Designing a minibinder against a fungal DNA methyltransferase-family domain

The target is a methylated-DNA-[protein]-cysteine S-methyltransferase DNA binding domain-containing protein from Mycosphaerellales.

Target sequence: MPRSEEAAMWYSAVYKAVQEVPYGRVTSYGHIARLLGYPERPRQVGICLKHLPEYADQPDARFNSTTVPWQRIINSKGIISHRGVGGAAKQEAALIQEGVEVTRGSLGERIIDFTVYGWFPPRLPSDREQEEMRAG

The site spans a helical stretch from R3 to Y15, another from R43 to H51, and loops bearing P53, Q58, F63 and R83. All structures and binding effects here are computed, not measured.

Starting 93-residue binder: DEEDEVTEENVQLYLLLEVAMDEYLAAGGSDDANVEEQFRDADDLFSTPANKAKFFADFRAFKRAVRAGDEETMASFRRRSRAARELMHRRIQ

Predicted starting complex, target first:
């Protein structure tokens, strides 16, 4: 299998997993990595999101900034990363539009309360559904 | 440095280089953020030891270009990163 094809499979897997994060909820880079079976790869999840095609550039693409809810992925401390896809302000605005409350810490960091908005299932819904079909 | 062609074998290298270049510039073009250290122990990001060595050589050349105001060299690395992004985008669609 070509190296570019292996990388593309990882990118696609990340985008598909992020598409399963519910509207109005957030999860962490590390949790996405764990759901995909690679808990050691939270940075590789972030890299995929940084490379997500912009809707304006590829409006018909299967994966772009409109079809993949990149805004729902934040760091494990509940903080919007300044190194995220559109920068912290763009991500904050997108989450506020979804009804997610964003507060400011003492250093100006943008914080989301995981106890209210967190999404941390043990398995992707799609994986659970497939396992249940086999068991039935 | 001579501009290398982006290929199926080195596409991930130039995707990673884009991330490192962006982080370096976001830190104000300074080594204080220690961007290189973030990649040093991440062998799983690179397909081969040769690709890892090339990544660091290219990143250091980019940093030298930034410090020197060598806009042509900076643009050369950006062209390679754009080509890598375009190749990857075609693969994932």
């Amino acid at each position: 299998m070509p190296r570019s094809e292996e990388a593309a499979m990882w990118y696609s897997a990340v985008y598909k997993a992020v598409q399963e994060v519910p509207y109005g909820r957030v999860t962490s880079y590390g949790h996405i990595a764990r759901l995909l079976g690679y808990p050691e790869r939270p940075r590789q999840v972030g890299i995929c999101l940084k490379h997500l095609p912009e809707y304006a550039d590829q409006p018909d693409a299967r994966f772009n900034s409109t079809t993949v809810p990149w805004q729902r992925i934040i760091n494990s401390k509940g903080i919007i990363s300044h190194r995220g896809v559109g920068g912290a302000a763009k991500q904050e605005a997108a989450l506020i539009q979804e009804g997610v409350e964003v507060t400011r810490g003492s250093l100006g960091e943008r914080i989301i309360d995981f106890t209210v908005y967190g999404w941390f299932p043990p398995r992707l819904p799609s994986d659970r559904e497939q396992e249940e079909m086999r068991a039935g | 440095d001579e501009e290398d062609e982006v290929t199926e074998e080195n596409v991930q290298l130039y995707l990673l280089l884009e991330v490192a270049m962006d982080e370096y510039l976001a830190a104000g073009g300074s080594d204080d953020a220690n961007v290189e250290e973030q990649f040093r122990d991440a062998d799983d990001l690179f397909s081969t030891p040769a690709n890892k060595a090339k990544f660091f050589a290219d990143f250091r050349a980019f940093k030298r270009a930034v410090r020197a105001g060598d806009e042509e060299t900076m643009a050369s690395f950006r062209r390679r990163s754009r080509a890598a992004r375009e190749l990857m985008h075609r693969r994932i669609q």

The binder meets the site with helix 1, helix 3 and its loops. Each variant is compared with the working design, the best so far. Target residues are labelled as such, and all others are the binder's.

1. Q12->K/F39->S/S47->K is strongly disfavored by the calculation. K12 rests against target A7, but S39 gives up the ring's packing on target R43, and K47 loses serine's hydrogen bond to target R3. Lysine may be unwelcome near that arginine, though no replacement is isolated.

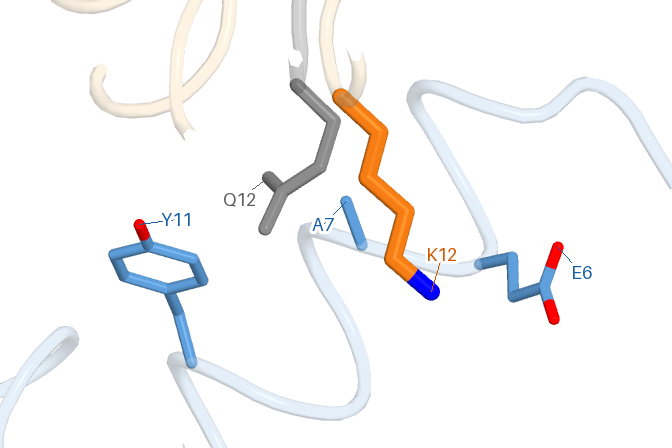
Q12->K with target E6, A7 and Y11, showing the old side chain in gray, the new in orange and target residues in blue. Only one of the repeated predictions is pictured each time, with dashes for its possible hydrogen bonds; only those that persist from model to model count as bonds in the text.

2. E9->F/S47->K/I92->V is a much poorer predicted binder, with no reliable placement on the target. E9 and S47 both held target R3, by a salt bridge and a hydrogen bond, while I92 lay against target A8, Y15 and P53. Disturbing both regions together may be too much.

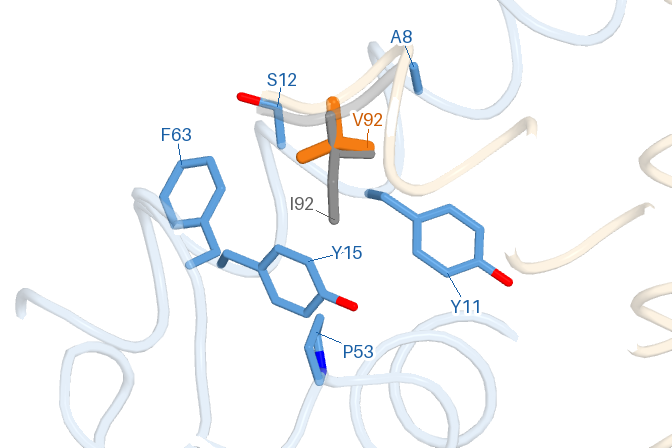
I92->V with target A8, Y11, Y15, P53 and F63.

3. The calculation disfavors E8->H/E9->D/L45->V. H8 hydrogen bonds to target S4, and V45 keeps the packing on target Q44. The shorter D9, however, loses the salt bridge to target R3, suggesting that an acid here needs glutamate's reach.

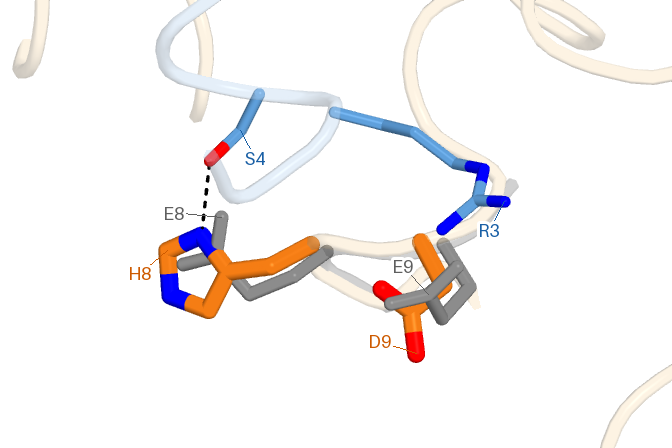
E8->H/E9->D with target R3 and S4.

4. E9->L/Q12->A/I92->V gives a poorer predicted binder. Leucine cannot form the salt bridge to target R3, and A12 loses glutamine's faint contacts. V92 keeps target A8 but trades target Y15 and P53 for F63. Either the lost charge or the altered packing could be responsible.

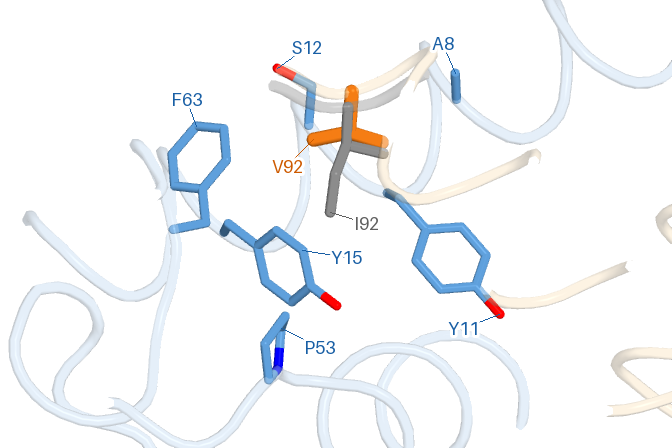
I92->V with target A8, Y11, Y15, P53 and F63.

5. V11->A/Q12->K/V19->A is heavily disfavored, and the calculation finds no dependable binding position. V11 had packed on target S4, and V19 against target I47 and K50. Alanine offers less surface at both places, but the individual effects cannot be separated.

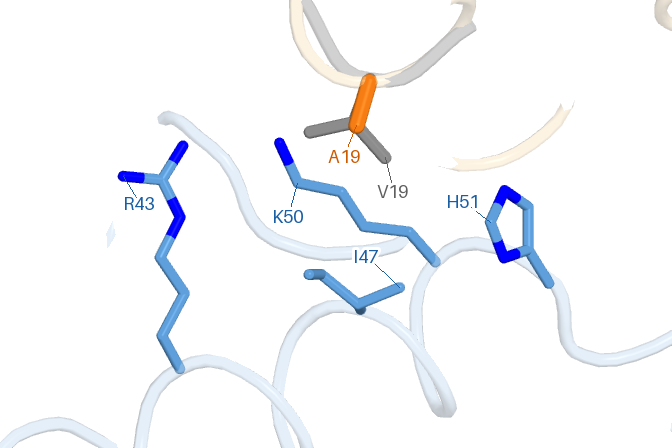
V19->A, laid onto the earlier design's pose, with target R43, I47, K50 and H51.

6. L25->I leaves predicted binding about level. Neither side chain at this helix 1 position makes lasting contact with the target, which probably explains the indifference. The starting sequence remains the working design.

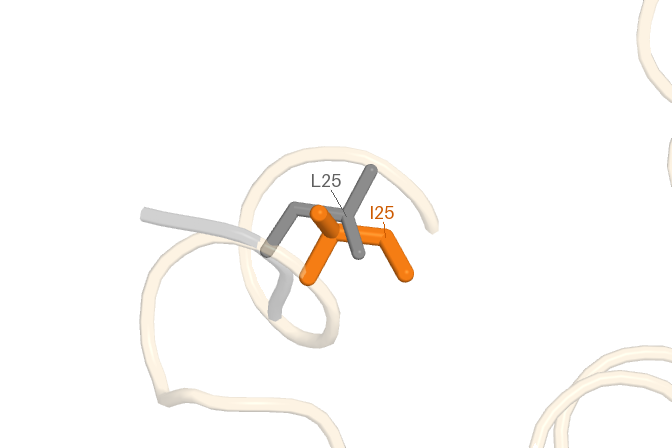
L25->I, with no target residue near enough to draw.

7. A27->L/L45->V/S47->M is favored by the calculation and becomes the working design. L27 only grazes target R83, and M47 gives up the hydrogen bond to target R3. V45 leaves target Q44 and bonds to R3 of the target through its backbone, while the unchanged F46 settles against target E6, A7 and W10. That new aromatic packing plausibly outweighs the losses.

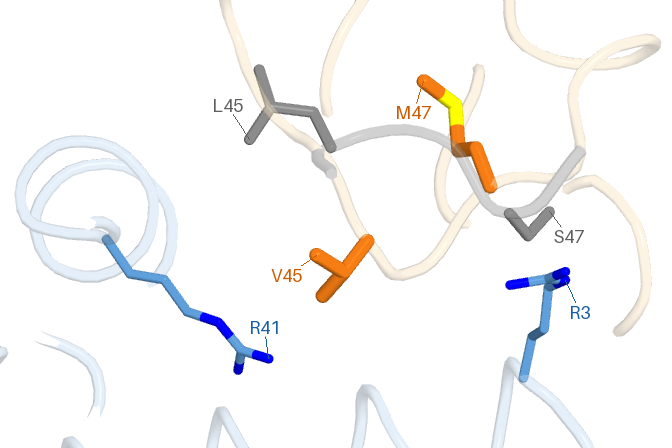
L45->V/S47->M with target R3 and R41, the old binder laid onto the new pose.

8. With V19->I/A42->K/F46->R, predicted binding falls sharply and the binder shifts. I19 adds target H51 to its packing, and K42 finds no steady partner. R46 abandons target E6, A7 and W10 and sits near target R41, so a likely cost is exchanging aromatic packing for charge repulsion.

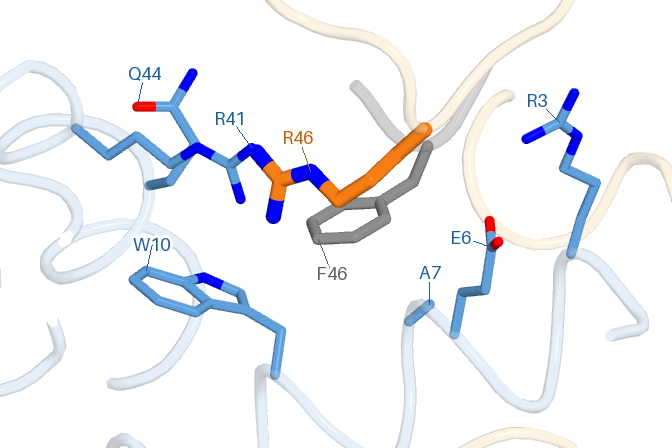
F46->R with target E6, A7, W10 and R41.

9. V11->A/Q38->D/D44->F is a better predicted binder, and all its replacements are carried forward. Position 11 is out of contact before and after, and F44 only brushes target Q44. D38 makes a backbone hydrogen bond to target R43, which Q38 scarcely reached. Nearby, A42, D43 and V45 now pack on target E40, R43 and R41 respectively, so the gain may come from a better-seated loop.

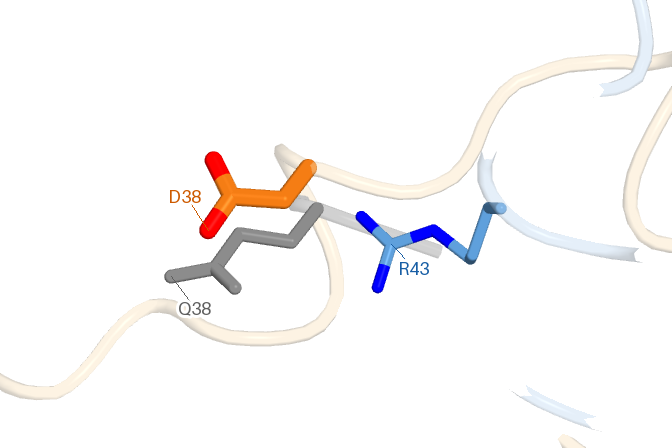
Q38->D with target R43.

10. The calculation is roughly indifferent to F39->Q, which is not kept. Packing on target R43 fades and D38 loses its backbone bond, but hydrogen bonds appear elsewhere, including D43 to target Q44. The ring seems dispensable in this setting.

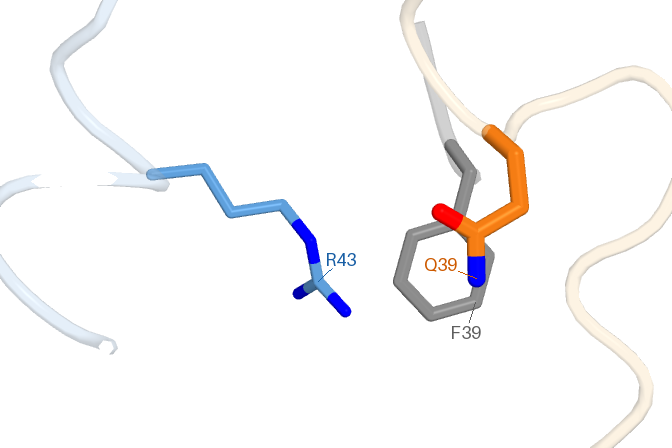
F39->Q with target R43.

11. E23->D/H89->K/Q93->E is disfavored by the calculation. D23 no longer packs on target R83. K89 lies against target Q58 but lacks histidine's hydrogen bonds to it and to the target H51 backbone, as well as the packing on target P53. E93 loses the bonds to the backbone of target R62 and F63. This loop appears to suit the original hydrogen-bonding side chains.

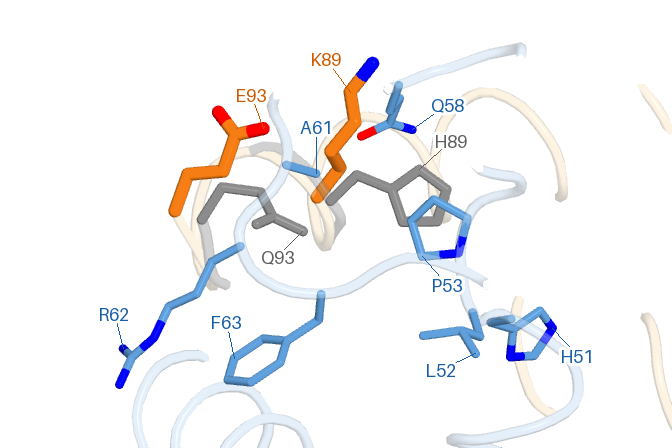
H89->K/Q93->E with target H51, P53, Q58, R62 and F63.

12. V19->S/F39->M/D43->S makes a far poorer predicted binder. The binder moves, taking position 19 from target K50 to target A89 and R110, and position 39 away from target R43. S43 loses aspartate's salt bridge to target R43 and backbone bond to target Q44, which may have anchored the loop.

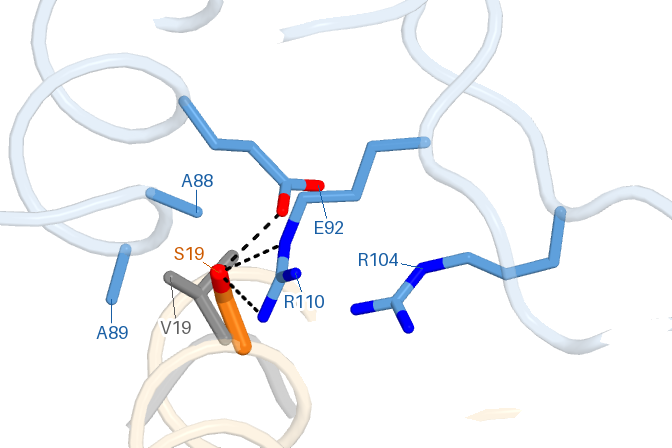
V19->S with target A89 and R110, the old binder laid onto the new pose.

13. F44->M makes little difference to the prediction and is not adopted. The ring had only slight contact with target Q44 and methionine has nothing steady, so this side chain probably contributes little directly.

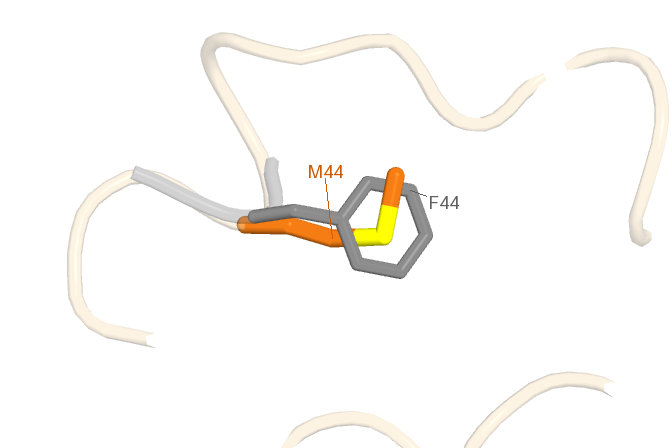
F44->M, with no target residue near enough to draw.

14. The calculation strongly disfavors E23->D/A42->V/F44->H and cannot place it with confidence. E23 had packed on target R83 and A42 on target E40, while F44 was marginal. A shorter acid or a branched residue in the loop might be the problem, but there are no new contacts to judge by.

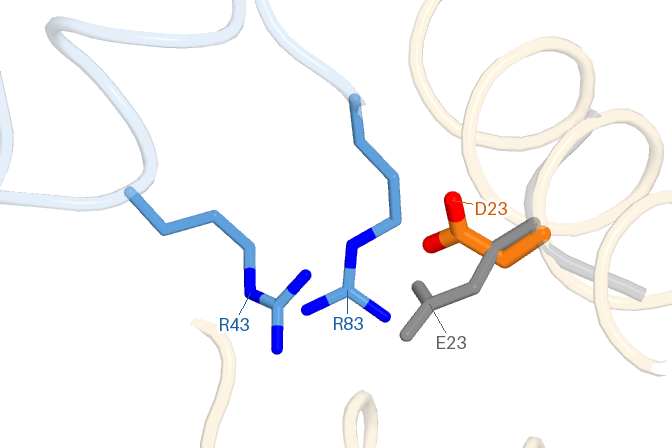
E23->D, laid onto the earlier design's pose, with target R43 and R83.

15. A42->L/M47->I/Q93->F comes out as a poorer predicted binder. I47 stays marginal at target R3. F93 packs broadly on target Y15, P53, A61 and F63 but cannot make glutamine's hydrogen bonds. L42 moves from target E40 to R43, and D43 loses its salt bridge to that arginine. Added hydrophobic contact apparently fails to repay the polar losses.

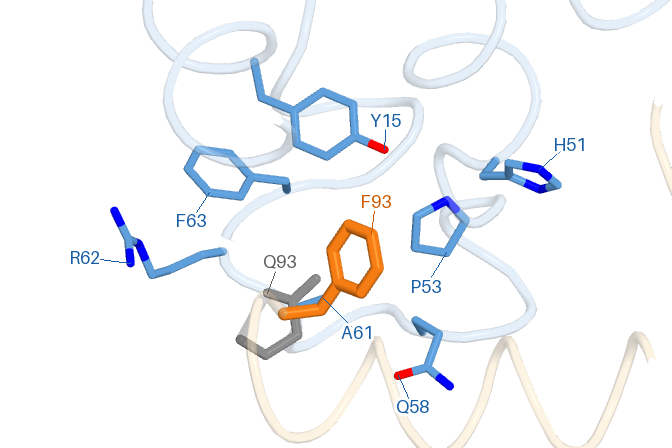
Q93->F with target Y15, P53, A61 and F63.

16. T48->I is about neutral in the calculation and is left behind. Isoleucine packs on target R3, which threonine hardly reached, and V45 regains its backbone bond there. These extra contacts bring no clear predicted benefit.

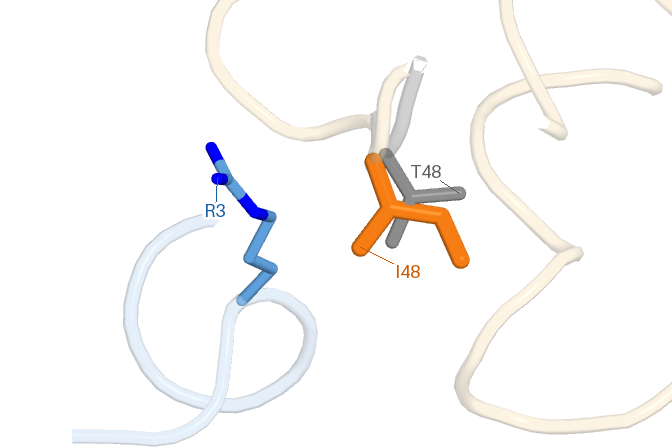
T48->I with target R3.

17. V19->D is favored by the calculation and joins the working design. Valine packed on target K50, whereas aspartate packs on target I47 and K50 and forms salt bridges to target R43 and R83. Q12 also gains a hydrogen bond to target Y11. As the only replacement, D19 earns the credit, probably by matching the surrounding positive charge as alanine, isoleucine and serine cannot.

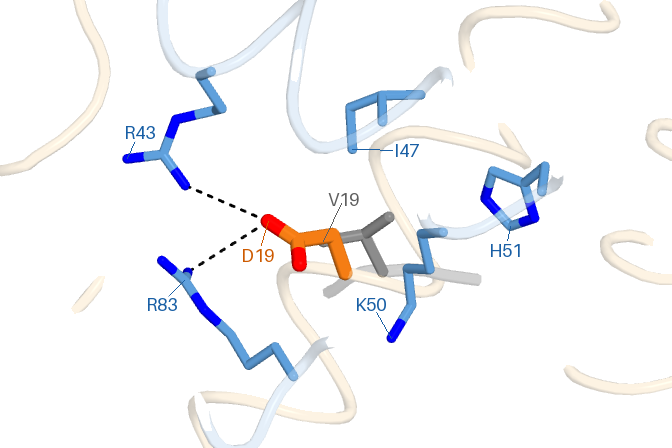
V19->D with target R43, I47, K50 and R83.

18. F39->V/F46->W/I92->V is a much poorer predicted binder. V39 loses target R43, and V92 exchanges target P53 for F63. W46 leaves target E6, A7, W10 and Q44 for R3, suggesting that the larger ring does not fit where phenylalanine sat. L16 also loses its packing on target R43 and I47.

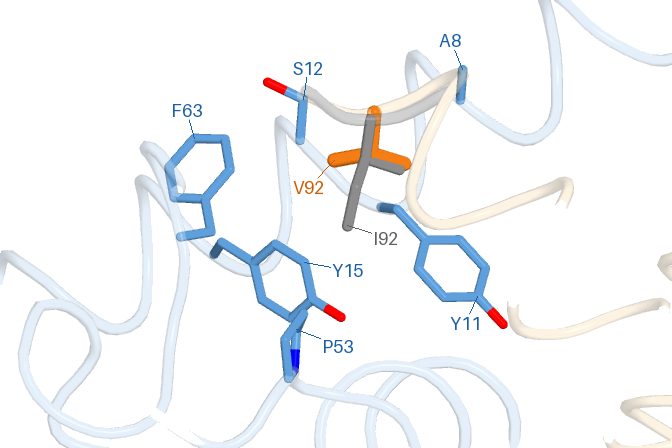
I92->V with target A8, Y11, Y15, P53 and F63.

19. Q12->Y/L27->N/K52->R is disfavored by the calculation. Positions 27 and 52 have no steady target contact before or after. Y12 still packs on target Y11 but loses the hydrogen bond to it and the contact with target A7. L15 and L16 lose contacts too, so the bulkier ring may unsettle helix 1.

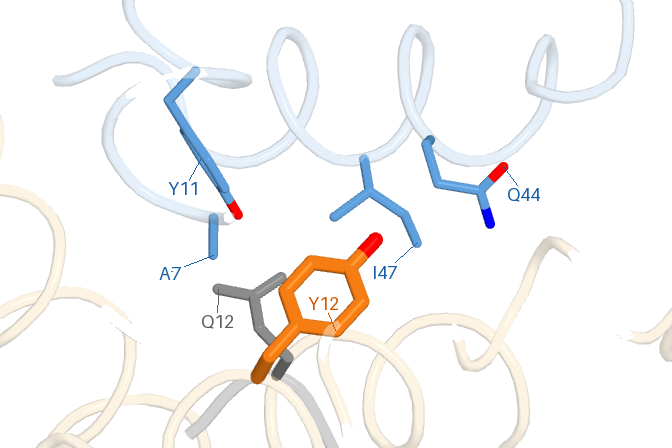
Q12->Y with target A7, Y11, Q44 and I47.

The best design overall is variant 17, which carries V11->A/V19->D/A27->L/Q38->D/D44->F/L45->V/S47->M. It is a far better predicted binder than the start, with a confidently modelled interface.

Final sequence: DEEDEVTEENAQLYLLLEDAMDEYLALGGSDDANVEEDFRDADFVFMTPANKAKFFADFRAFKRAVRAGDEETMASFRRRSRAARELMHRRIQ

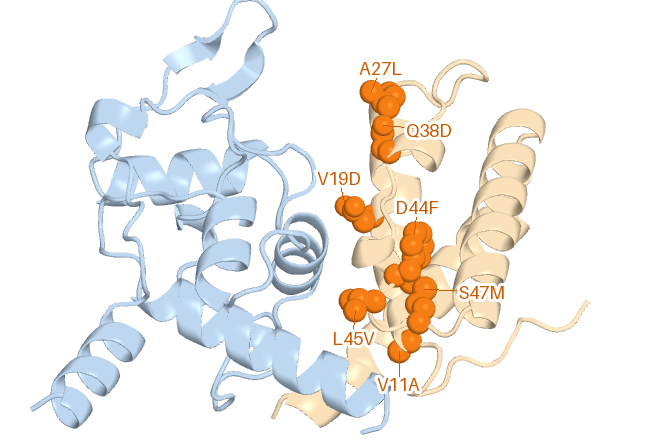
The final complex, with the target in pale blue, the binder in pale orange and side chains that differ from the start as orange spheres.

The predictions favor acidic side chains facing the target's basic patch of R43, K50 and R83. D19 has the most direct support, and D22, E23 and D43 add salt bridges around it. They also favor well-fitted hydrophobic residues, with F46 against target A7 and W10, L16 against target I47, and M88 and I92 against target Y11. Hydrogen bonds complete the modelled interface, from E9 to target S4, Q12 to target Y11, and R85, H89 and Q93 around target H51 and Q58. Positions 25, 39, 44 and 48 each tolerate the single replacement tested.

The calculations argue against adding positive charge to the loop at 42, 46 or 47, enlarging A42 or F46, shortening E9, E23 or I92, and giving up the hydrogen bonds of Q12, H89 or Q93. Those warnings all come from combined replacements, so each is less certain than the predicted benefit of aspartate at 19.